# Designing a minibinder against a bacterial host-attachment protein

Our target is the protein required for attachment to host cells, from Alphaproteobacteria.

Target sequence: MVELAQGTWVVIANGEKALFMENITDAEDPNLVVVSVEESDGPRTKSSDRAGRRFDTAPHQKSAVEESNWKTHAKSLFVQDVADLLNRKGLKGAYKRLVLVASPHVLGLLRRRLHSEVLGKVVAEVDKTLTNHPLHKVEQVLRQRLAPAT

Starting binder, 79 residues: HELSEEERRERRRRRLRRIRKNVPNLKAFLKKADELKEALIDWLISQGFSREEAEEYVRRKKQRNIEQLRRYQQILREN

In silico complex, binder last:
């Protein structure tokens, strides 16, 4: 049985933005409060400690295929930043349980980068995007999806 | 159909104990909500909300959280 116990974090992410929430009440009447909002900087990506100029934000264009590959790479880099944040916060004990909400592709990227101790805190992965739902509906959908199946 | 009276009291005691341990300070909550307001509005806009809709949603959600926190703090003070 998976439930939104008090202190559970819910992270809704795509390749460009992530919303971090915490349930401050209990599983019967969850109340998700926003803890953080992260987004890709686009042209002003904070330099990682490595090849931060491998691909420039001002593409010279060439083909739609090359543009699609650059967009995919940028989304992958942002998802890695989300995973790194979750690793830092999880290892510091900021949350005890974690729910990840994202497309299957983003979930796969997160799983590859999350530390094993953080993965052990993942109590649910919701593979349908909720990014187009109001926050109130997100709480309802998560409560329904995490209630025991009958 | 309904929980017994004893079961309801036990669930309430358990719930109050959990909430007491983790109830955020209302002042701290308000400060955090103000700091994150614009970022949350921008997130909602990226999800298809108009700015007006996003601002209204954030305002209503913040107000609901404030009322809930005040209710929990009052219950804890009275019990």
């Amino acid at each position: 049985m998976v439930e939104l116990a008090q202190g559970t974090w819910v992270v809704i992410a795509n390749g460009e933005k992530a919303l971090f929430m915490e349930n401050i009440t209990d599983a019967e009447d969850p109340n998700l409060v926003v803890v953080s909002v992260e987004e890709s900087d686009g042209p002003r990506t904070k330099s990682s400690d490595r090849a931060g100029r491998r691909f420039d934000t001002a593409p010279h264009q060439k083909s739609a295929v090359e543009e699609s590959n650059w967009k995919t790479h940028a989304k992958s880099l942002f998802v890695q930043d989300v995973a790194d944040l979750l690793n830092r916060k999880g290892l510091k004990g900021a949350y005890k349980r974690l729910v990840l909400v994202a497309s299957p592709h983003v979930l796969g990227l997160l799983r590859r980068r999350l530390h094993s101790e953080v993965l052990g805190k993942v109590v649910a992965e919701v593979d349908k995007t909720l990014t187009n739902h109001p926050l109130h509906k997100v709480e309802q959908v998560l409560r329904q999806r995490l209630a025991p199946a009958t | 159909h309904e929980l017994s009276e004893e079961e309801r009291r036990e669930r309430r005691r358990r719930r109050l104990r959990r909430i007491r341990k983790n109830v955020p300070n209302l002042k701290a909550f308000l400060k955090k909500a103000d700091e994150l307001k614009e970022a949350l509005i921008d997130w909602l806009i990226s999800q298809g909300f108009s700015r007006e809709e996003a601002e209204e949603y954030v305002r209503r959600k913040k107000q609901r959280n404030i009322e809930q926190l005040r209710r929990y703090q009052q219950i804890l003070r009275e019990n």

Every structure and binding effect here is inferred by computation, and none is measured.

## Glutamate in place of Arg11, glutamine in place of Ile66

Once these substitutions are made, the binder is predicted to grip the target more tightly than the starting design does. Arg11, on the binder's first helix, gives up a salt bridge to target Glu28, and neither new side chain makes a lasting contact. The contacts don't explain the gain, but we keep both substitutions. This variant becomes our incumbent, the best design so far.

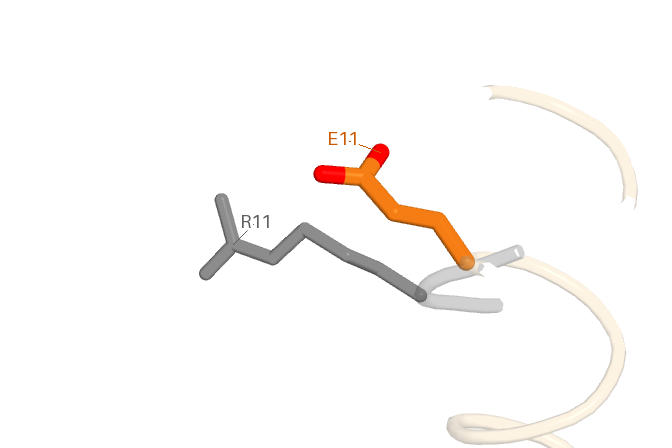
Glutamate in place of Arg11, with the old binder overlaid on the new pose: old side chains are gray, new ones orange, and target residues, too distant to appear here, blue. Dashes in these pictures mark polar contacts in a single prediction; the discussion ignores those that don't recur across predictions.

## Glutamine in place of Asn22, leucine in place of Tyr57

The binder bearing this pair is expected to engage the target far less tightly than the incumbent. Asn22 hydrogen-bonds to target Asp26, whereas the longer glutamine bonds to the backbone of target Thr25. On the second helix, Leu57 rests on target Pro134, without tyrosine's hydrogen bond to target Glu139. Either change could be responsible, and we keep neither.

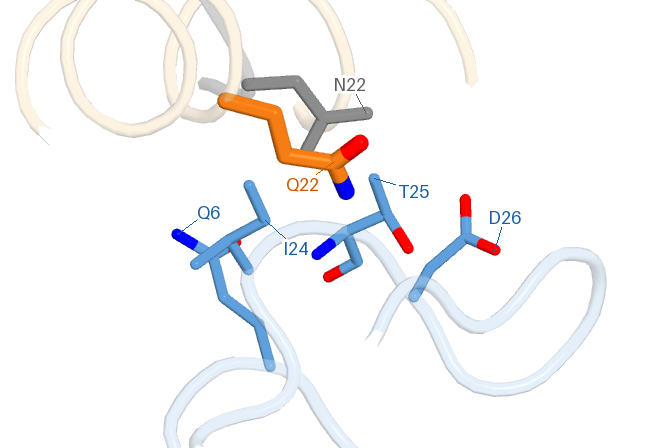
Glutamine in place of Asn22, with target Thr25 and Asp26.

## Glutamate in place of Arg15, phenylalanine in place of Arg64

What happens to predicted binding with these two is that it goes up. Neither arginine has a stable partner on the target, nor does Glu15, and Phe64 only grazes target Asn31. With so little changing at the interface, the cause is unclear. Both substitutions join the incumbent.

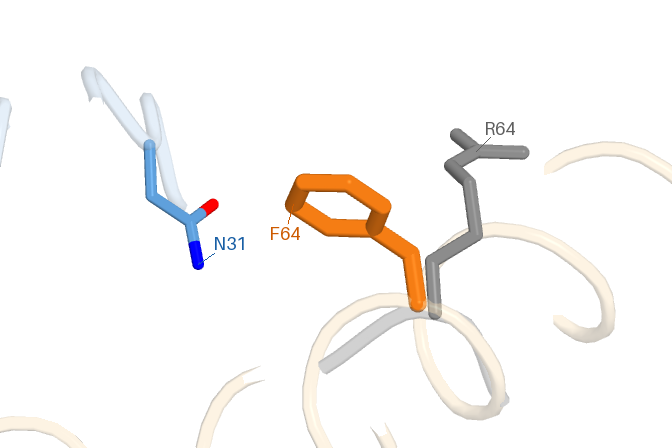
Phenylalanine in place of Arg64, with target Asn31.

## Serine in place of Lys21, phenylalanine in place of Trp43, lysine in place of Phe64, asparagine in place of Gln68

When introduced together, these substitutions severely impair modelled binding, so the incumbent stays. Trp43 spreads across Ile12, Lys17, Leu19 and Val37 on the target's strands, and the smaller phenylalanine covers only the last two. Asn68, a methylene shorter than glutamine, loses the hydrogen bonds to target Asp29 and Asn31. Lost reach is a plausible explanation at both positions.

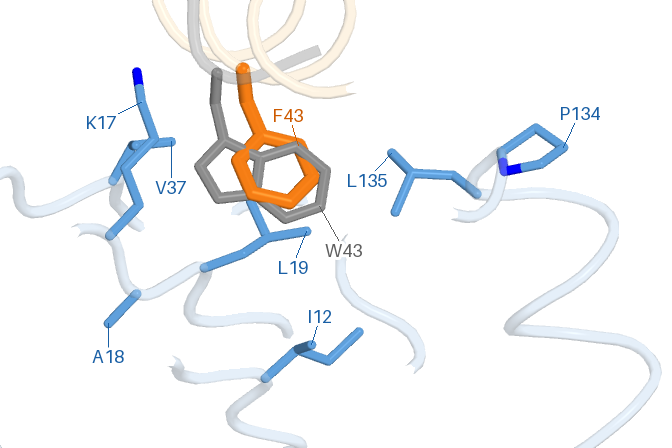
Phenylalanine in place of Trp43, with target Ile12, Lys17, Leu19 and Val37.

## Histidine in place of Asn25, methionine in place of Phe49

With this pair, the design likely ranks below the incumbent as a binder, and we set it aside. His25 trades a hydrogen bond to the backbone of target Ile24 for one to target Glu22. In the binder's loop, Phe49 lies against target His133 and Pro134, while methionine merely brushes the proline. A flat ring may fit there better than a flexible chain.

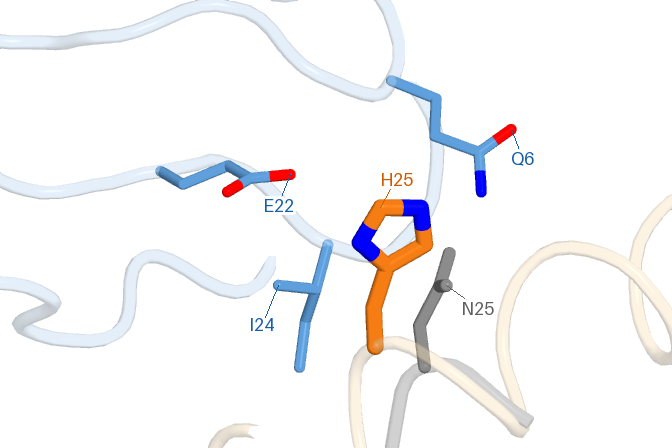
Histidine in place of Asn25, with target Gln6, Glu22 and Ile24.

## Leucine in place of Phe29, threonine in place of Asn65, lysine in place of Gln68, histidine in place of Tyr72

As a variant of the incumbent, this is predicted to be a far weaker binder, and we drop it. No reliable bound structure emerges, so we can read only the old contacts. Phe29 covers target Ile24 and Val33, while Asn65, Gln68 and Tyr72 supply hydrogen bonds to the target loop carrying Asp29 and Asn31. Changing that whole polar group at once may be the problem.

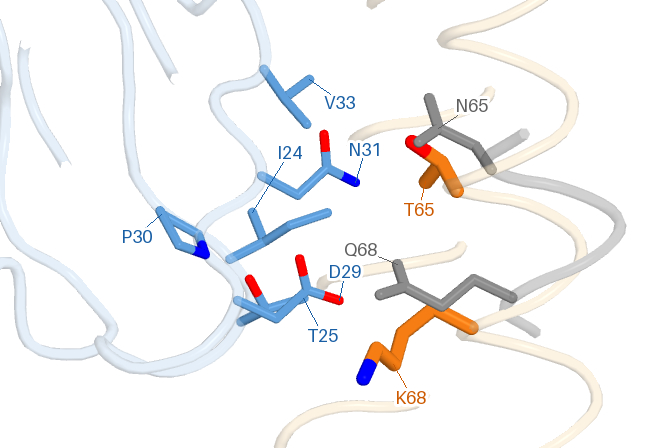
Lysine in place of Gln68 and threonine in place of Asn65, with target Asp29, Pro30 and Asn31.

## Valine in place of Leu26, methionine in place of Leu36, tyrosine in place of Phe49, phenylalanine in place of Lys61

Once these are made, the binder is expected to hold the target more loosely than the incumbent, so none is kept. Lys61 donates hydrogen bonds to target Asn31 and the backbone of target Leu32, which phenylalanine's ring cannot do. Position 36 also shifts from target Val34 and Val35 to target Ser36, probably a poorer partner for a greasy side chain.

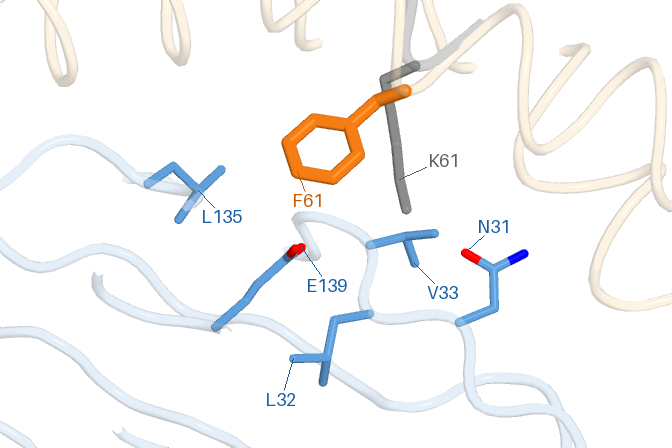
Phenylalanine in place of Lys61, with target Asn31, Leu32 and Glu139.

## Serine in place of Asn22

The binder bearing this single substitution engages the target less tightly in the prediction. Serine still sits against target Thr25, but the hydrogen bond to target Asp26 disappears. Farther away, binder Gln68 loses its bonds to target Asp29 and Asn31. We can infer that Asn22 helps seat this binder along the target loop, and we retain it.

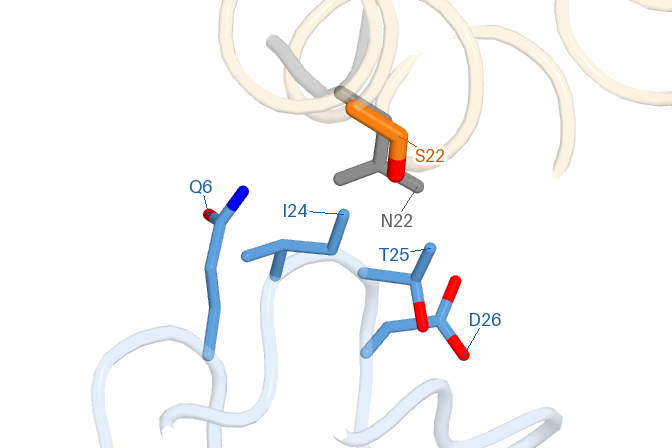
Serine in place of Asn22, with target Thr25 and Asp26.

## Serine in place of Asn65, asparagine in place of Gln68

Here computed binding goes down sharply, and the incumbent stands. The variant cannot be placed on the target with any certainty. Both original residues hydrogen-bond to target Asn31, and both replacements are shorter, so they may simply fail to reach.

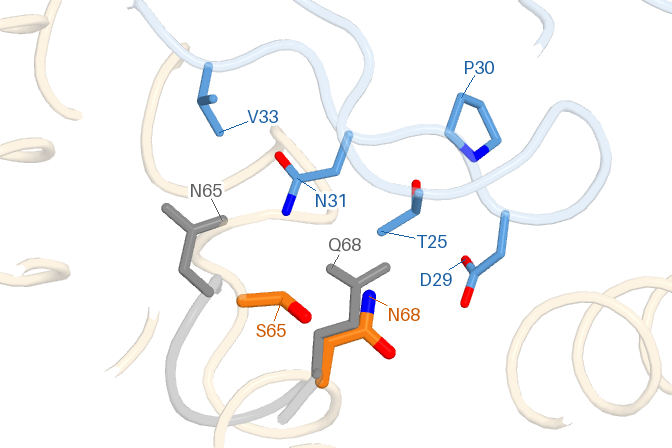
Asparagine in place of Gln68 and serine in place of Asn65, overlaid on the earlier pose, with target Asp29 and Asn31.

## Histidine in place of Phe29, glycine in place of Ala39, tyrosine in place of Phe64, histidine in place of Asn65

Introduced into the incumbent, this set greatly impairs predicted binding, and we discard it. Both histidines keep their predecessors' partners. However, Gly39 lacks the methyl group that rests on target Val37, and binder Lys61 loses its bond to target Asn31. Glycine may also loosen the helix, though these modest contact changes don't fully explain so large a drop.

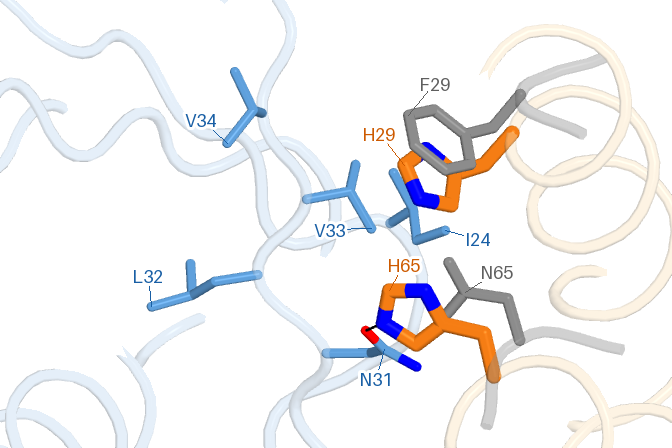
Histidines in place of Phe29 and Asn65, with target Ile24, Asn31 and Val33.

## Histidine in place of Asn22, threonine in place of Leu26, valine in place of Tyr57, methionine in place of Lys61

With these four, the design likely ranks alongside the incumbent as a binder, and does not replace it. Positions 22 and 61 lose their hydrogen bonds. Meanwhile, position 57 moves from target Leu135 and His136 to target Leu142, which Met61 also skims. New hydrophobic contact may offset the polar losses, so those bonds appear dispensable in some settings.

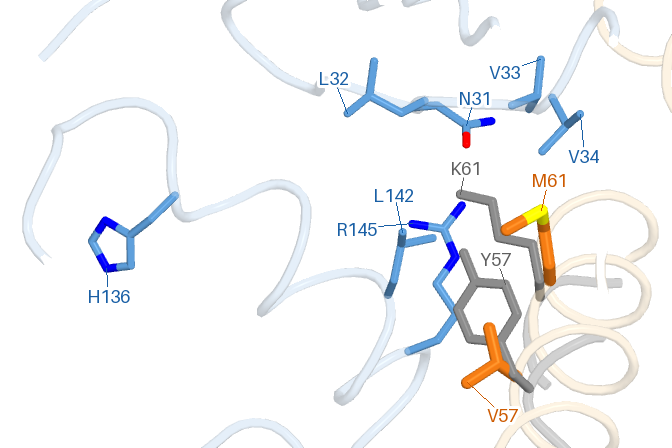
Methionine in place of Lys61 and valine in place of Tyr57, with target Leu32, Val34 and Leu142.

## Glutamine in place of Arg18, valine in place of Leu26, glutamine in place of Arg71, phenylalanine in place of Tyr72

This variant is modelled as a weaker binder than the incumbent, and we pass it over. Arg18 forms salt bridges with target Asp26 and Glu28, and Arg71 with target Asp29. Neutral glutamines forfeit these, and Phe72 cannot hydrogen-bond to target Asp29. This acidic loop seems to favor well-placed positive charges and hydrogen-bond donors.

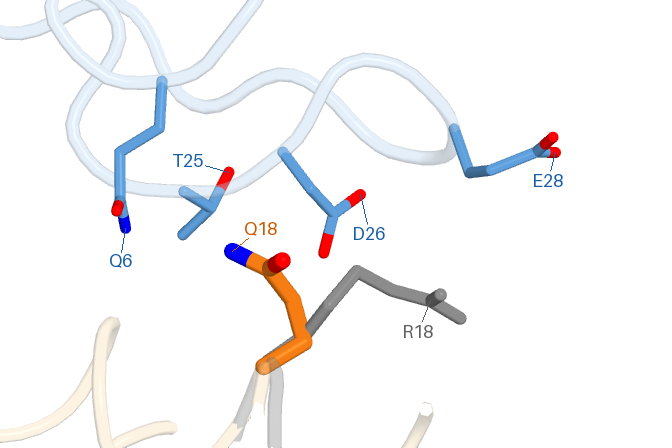
Glutamine in place of Arg18, with target Asp26 and Glu28.

## Leucine in place of Ile19, isoleucine in place of Lys27, tyrosine in place of Phe29, methionine in place of Phe49

Once these are in, the predicted grip is looser than the incumbent's, so we keep none. Positions 19 and 27 have no regular target contact before or after. Tyr29 holds target Val33 but lets go of target Ile24, and Met49 again makes only glancing contact. Thinner packing is a reasonable suspect.

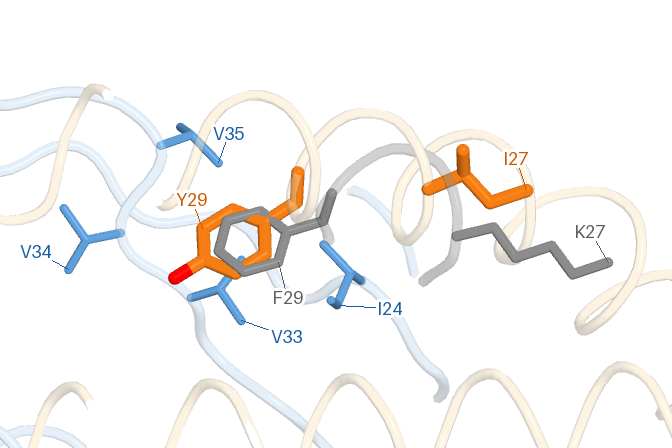
Tyrosine in place of Phe29 and isoleucine in place of Lys27, with target Ile24 and Val33.

## Glutamine in place of Phe29, phenylalanine in place of Leu40, threonine in place of Asn65, phenylalanine in place of Tyr72

The binder bearing this set is predicted to engage the target more tightly, and it becomes the incumbent. Where Leu40 meets only target Val34, the larger Phe40 also reaches target Leu19 and Leu135. Gln29 preserves the packing against target Ile24 and Val33, and Thr65 the bond to target Asn31. Phe72 leans on target Asp29 without a hydrogen bond. Better hydrophobic filling at position 40 is an attractive explanation, but this variant doesn't isolate it.

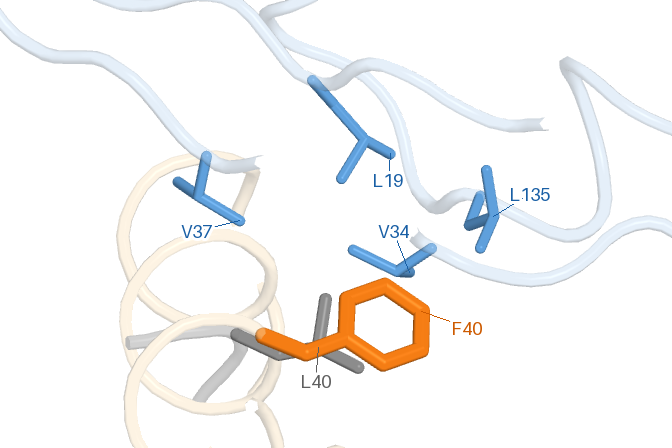
Phenylalanine in place of Leu40, with target Leu19, Val34, Val37 and Leu135.

## Threonine in place of Asp42, tyrosine in place of Phe49, phenylalanine in place of Tyr57, histidine in place of Arg71

What happens to expected binding here is that it falls steeply, leaving the incumbent in place. We have no trustworthy complex to inspect. In the incumbent, Phe49 and Tyr57 sit against target Pro134 and Leu135, and Arg71 pairs with target Asp29. A mostly neutral histidine would probably weaken that pairing, but the cause remains open.

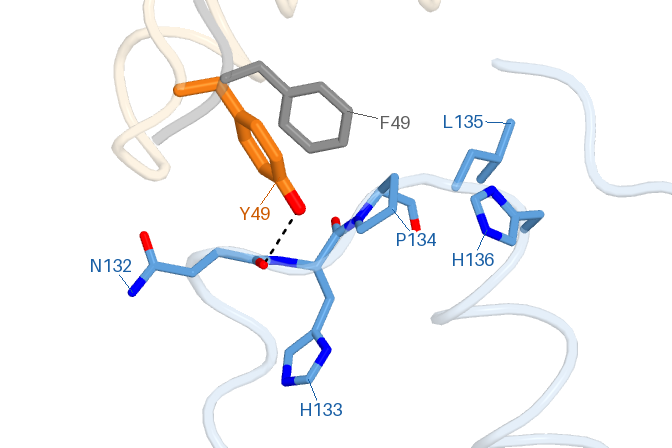
Tyrosine in place of Phe49, with target His133, Pro134 and Leu135.

## Tyrosine in place of Phe72

When introduced alone, this return to tyrosine improves predicted binding, and we keep it. The restored hydroxyl hydrogen-bonds to target Asp29, and binder Gln68 regains its own bond to that side chain. Elsewhere, binder Gln47 gains a bond to target Lys128, while Arg18 loses a salt bridge to target Asp29. The gain belongs to this substitution, probably because a donor suits a carboxylate better than a bare ring does.

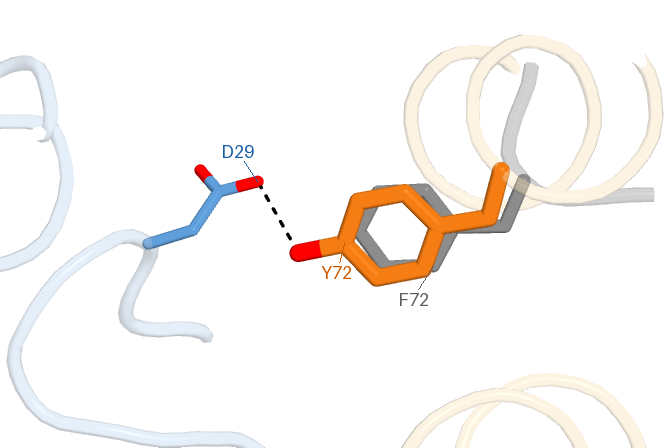
Tyrosine in place of Phe72, with target Asp29.

## What this target wants from a binder

That variant is our best overall, predicted to bind far better than the starting design. It carries Glu11, Glu15, Gln29, Phe40, Phe64, Thr65 and Gln66.

Final sequence: HELSEEERREERRRELRRIRKNVPNLKAQLKKADELKEAFIDWLISQGFSREEAEEYVRRKKQFTQEQLRRYQQILREN

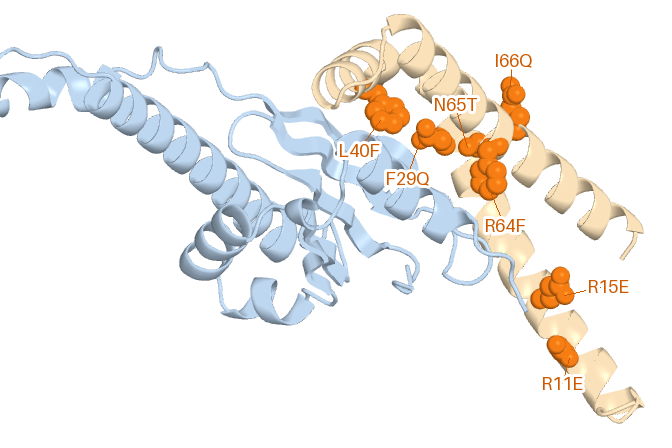
The final complex, target pale blue and binder pale orange, with side chains that differ from the start as orange spheres.

Along the target's acidic loop, the predictions favor positive charges and hydrogen bonds. Binder Arg18 pairs with target Asp26 and Glu28, and binder Arg71 with target Asp29. Binder Gln68 spans target Asp29 and Asn31, while asparagine or threonine at position 65 also bonds to the latter. Our cleanest evidence comes from single substitutions, which favor asparagine over serine at 22 and tyrosine over phenylalanine at 72.

Over the target's strands, the predictions favor broad hydrophobic cover: large rings at binder positions 40 and 43, flanked by Leu36 and Ala39. Binder Phe49 extends that cover toward target Leu135. Position 29 accepts phenylalanine or glutamine, each resting on target Ile24 and Val33.

They disfavor shortening the binder's Gln68, shrinking Trp43, replacing Phe49 with methionine or tyrosine, putting glycine at 39, and neutralizing Arg18 and Arg71. Each of those warnings comes from substitutions made in groups, so treat it as a lead to test on its own.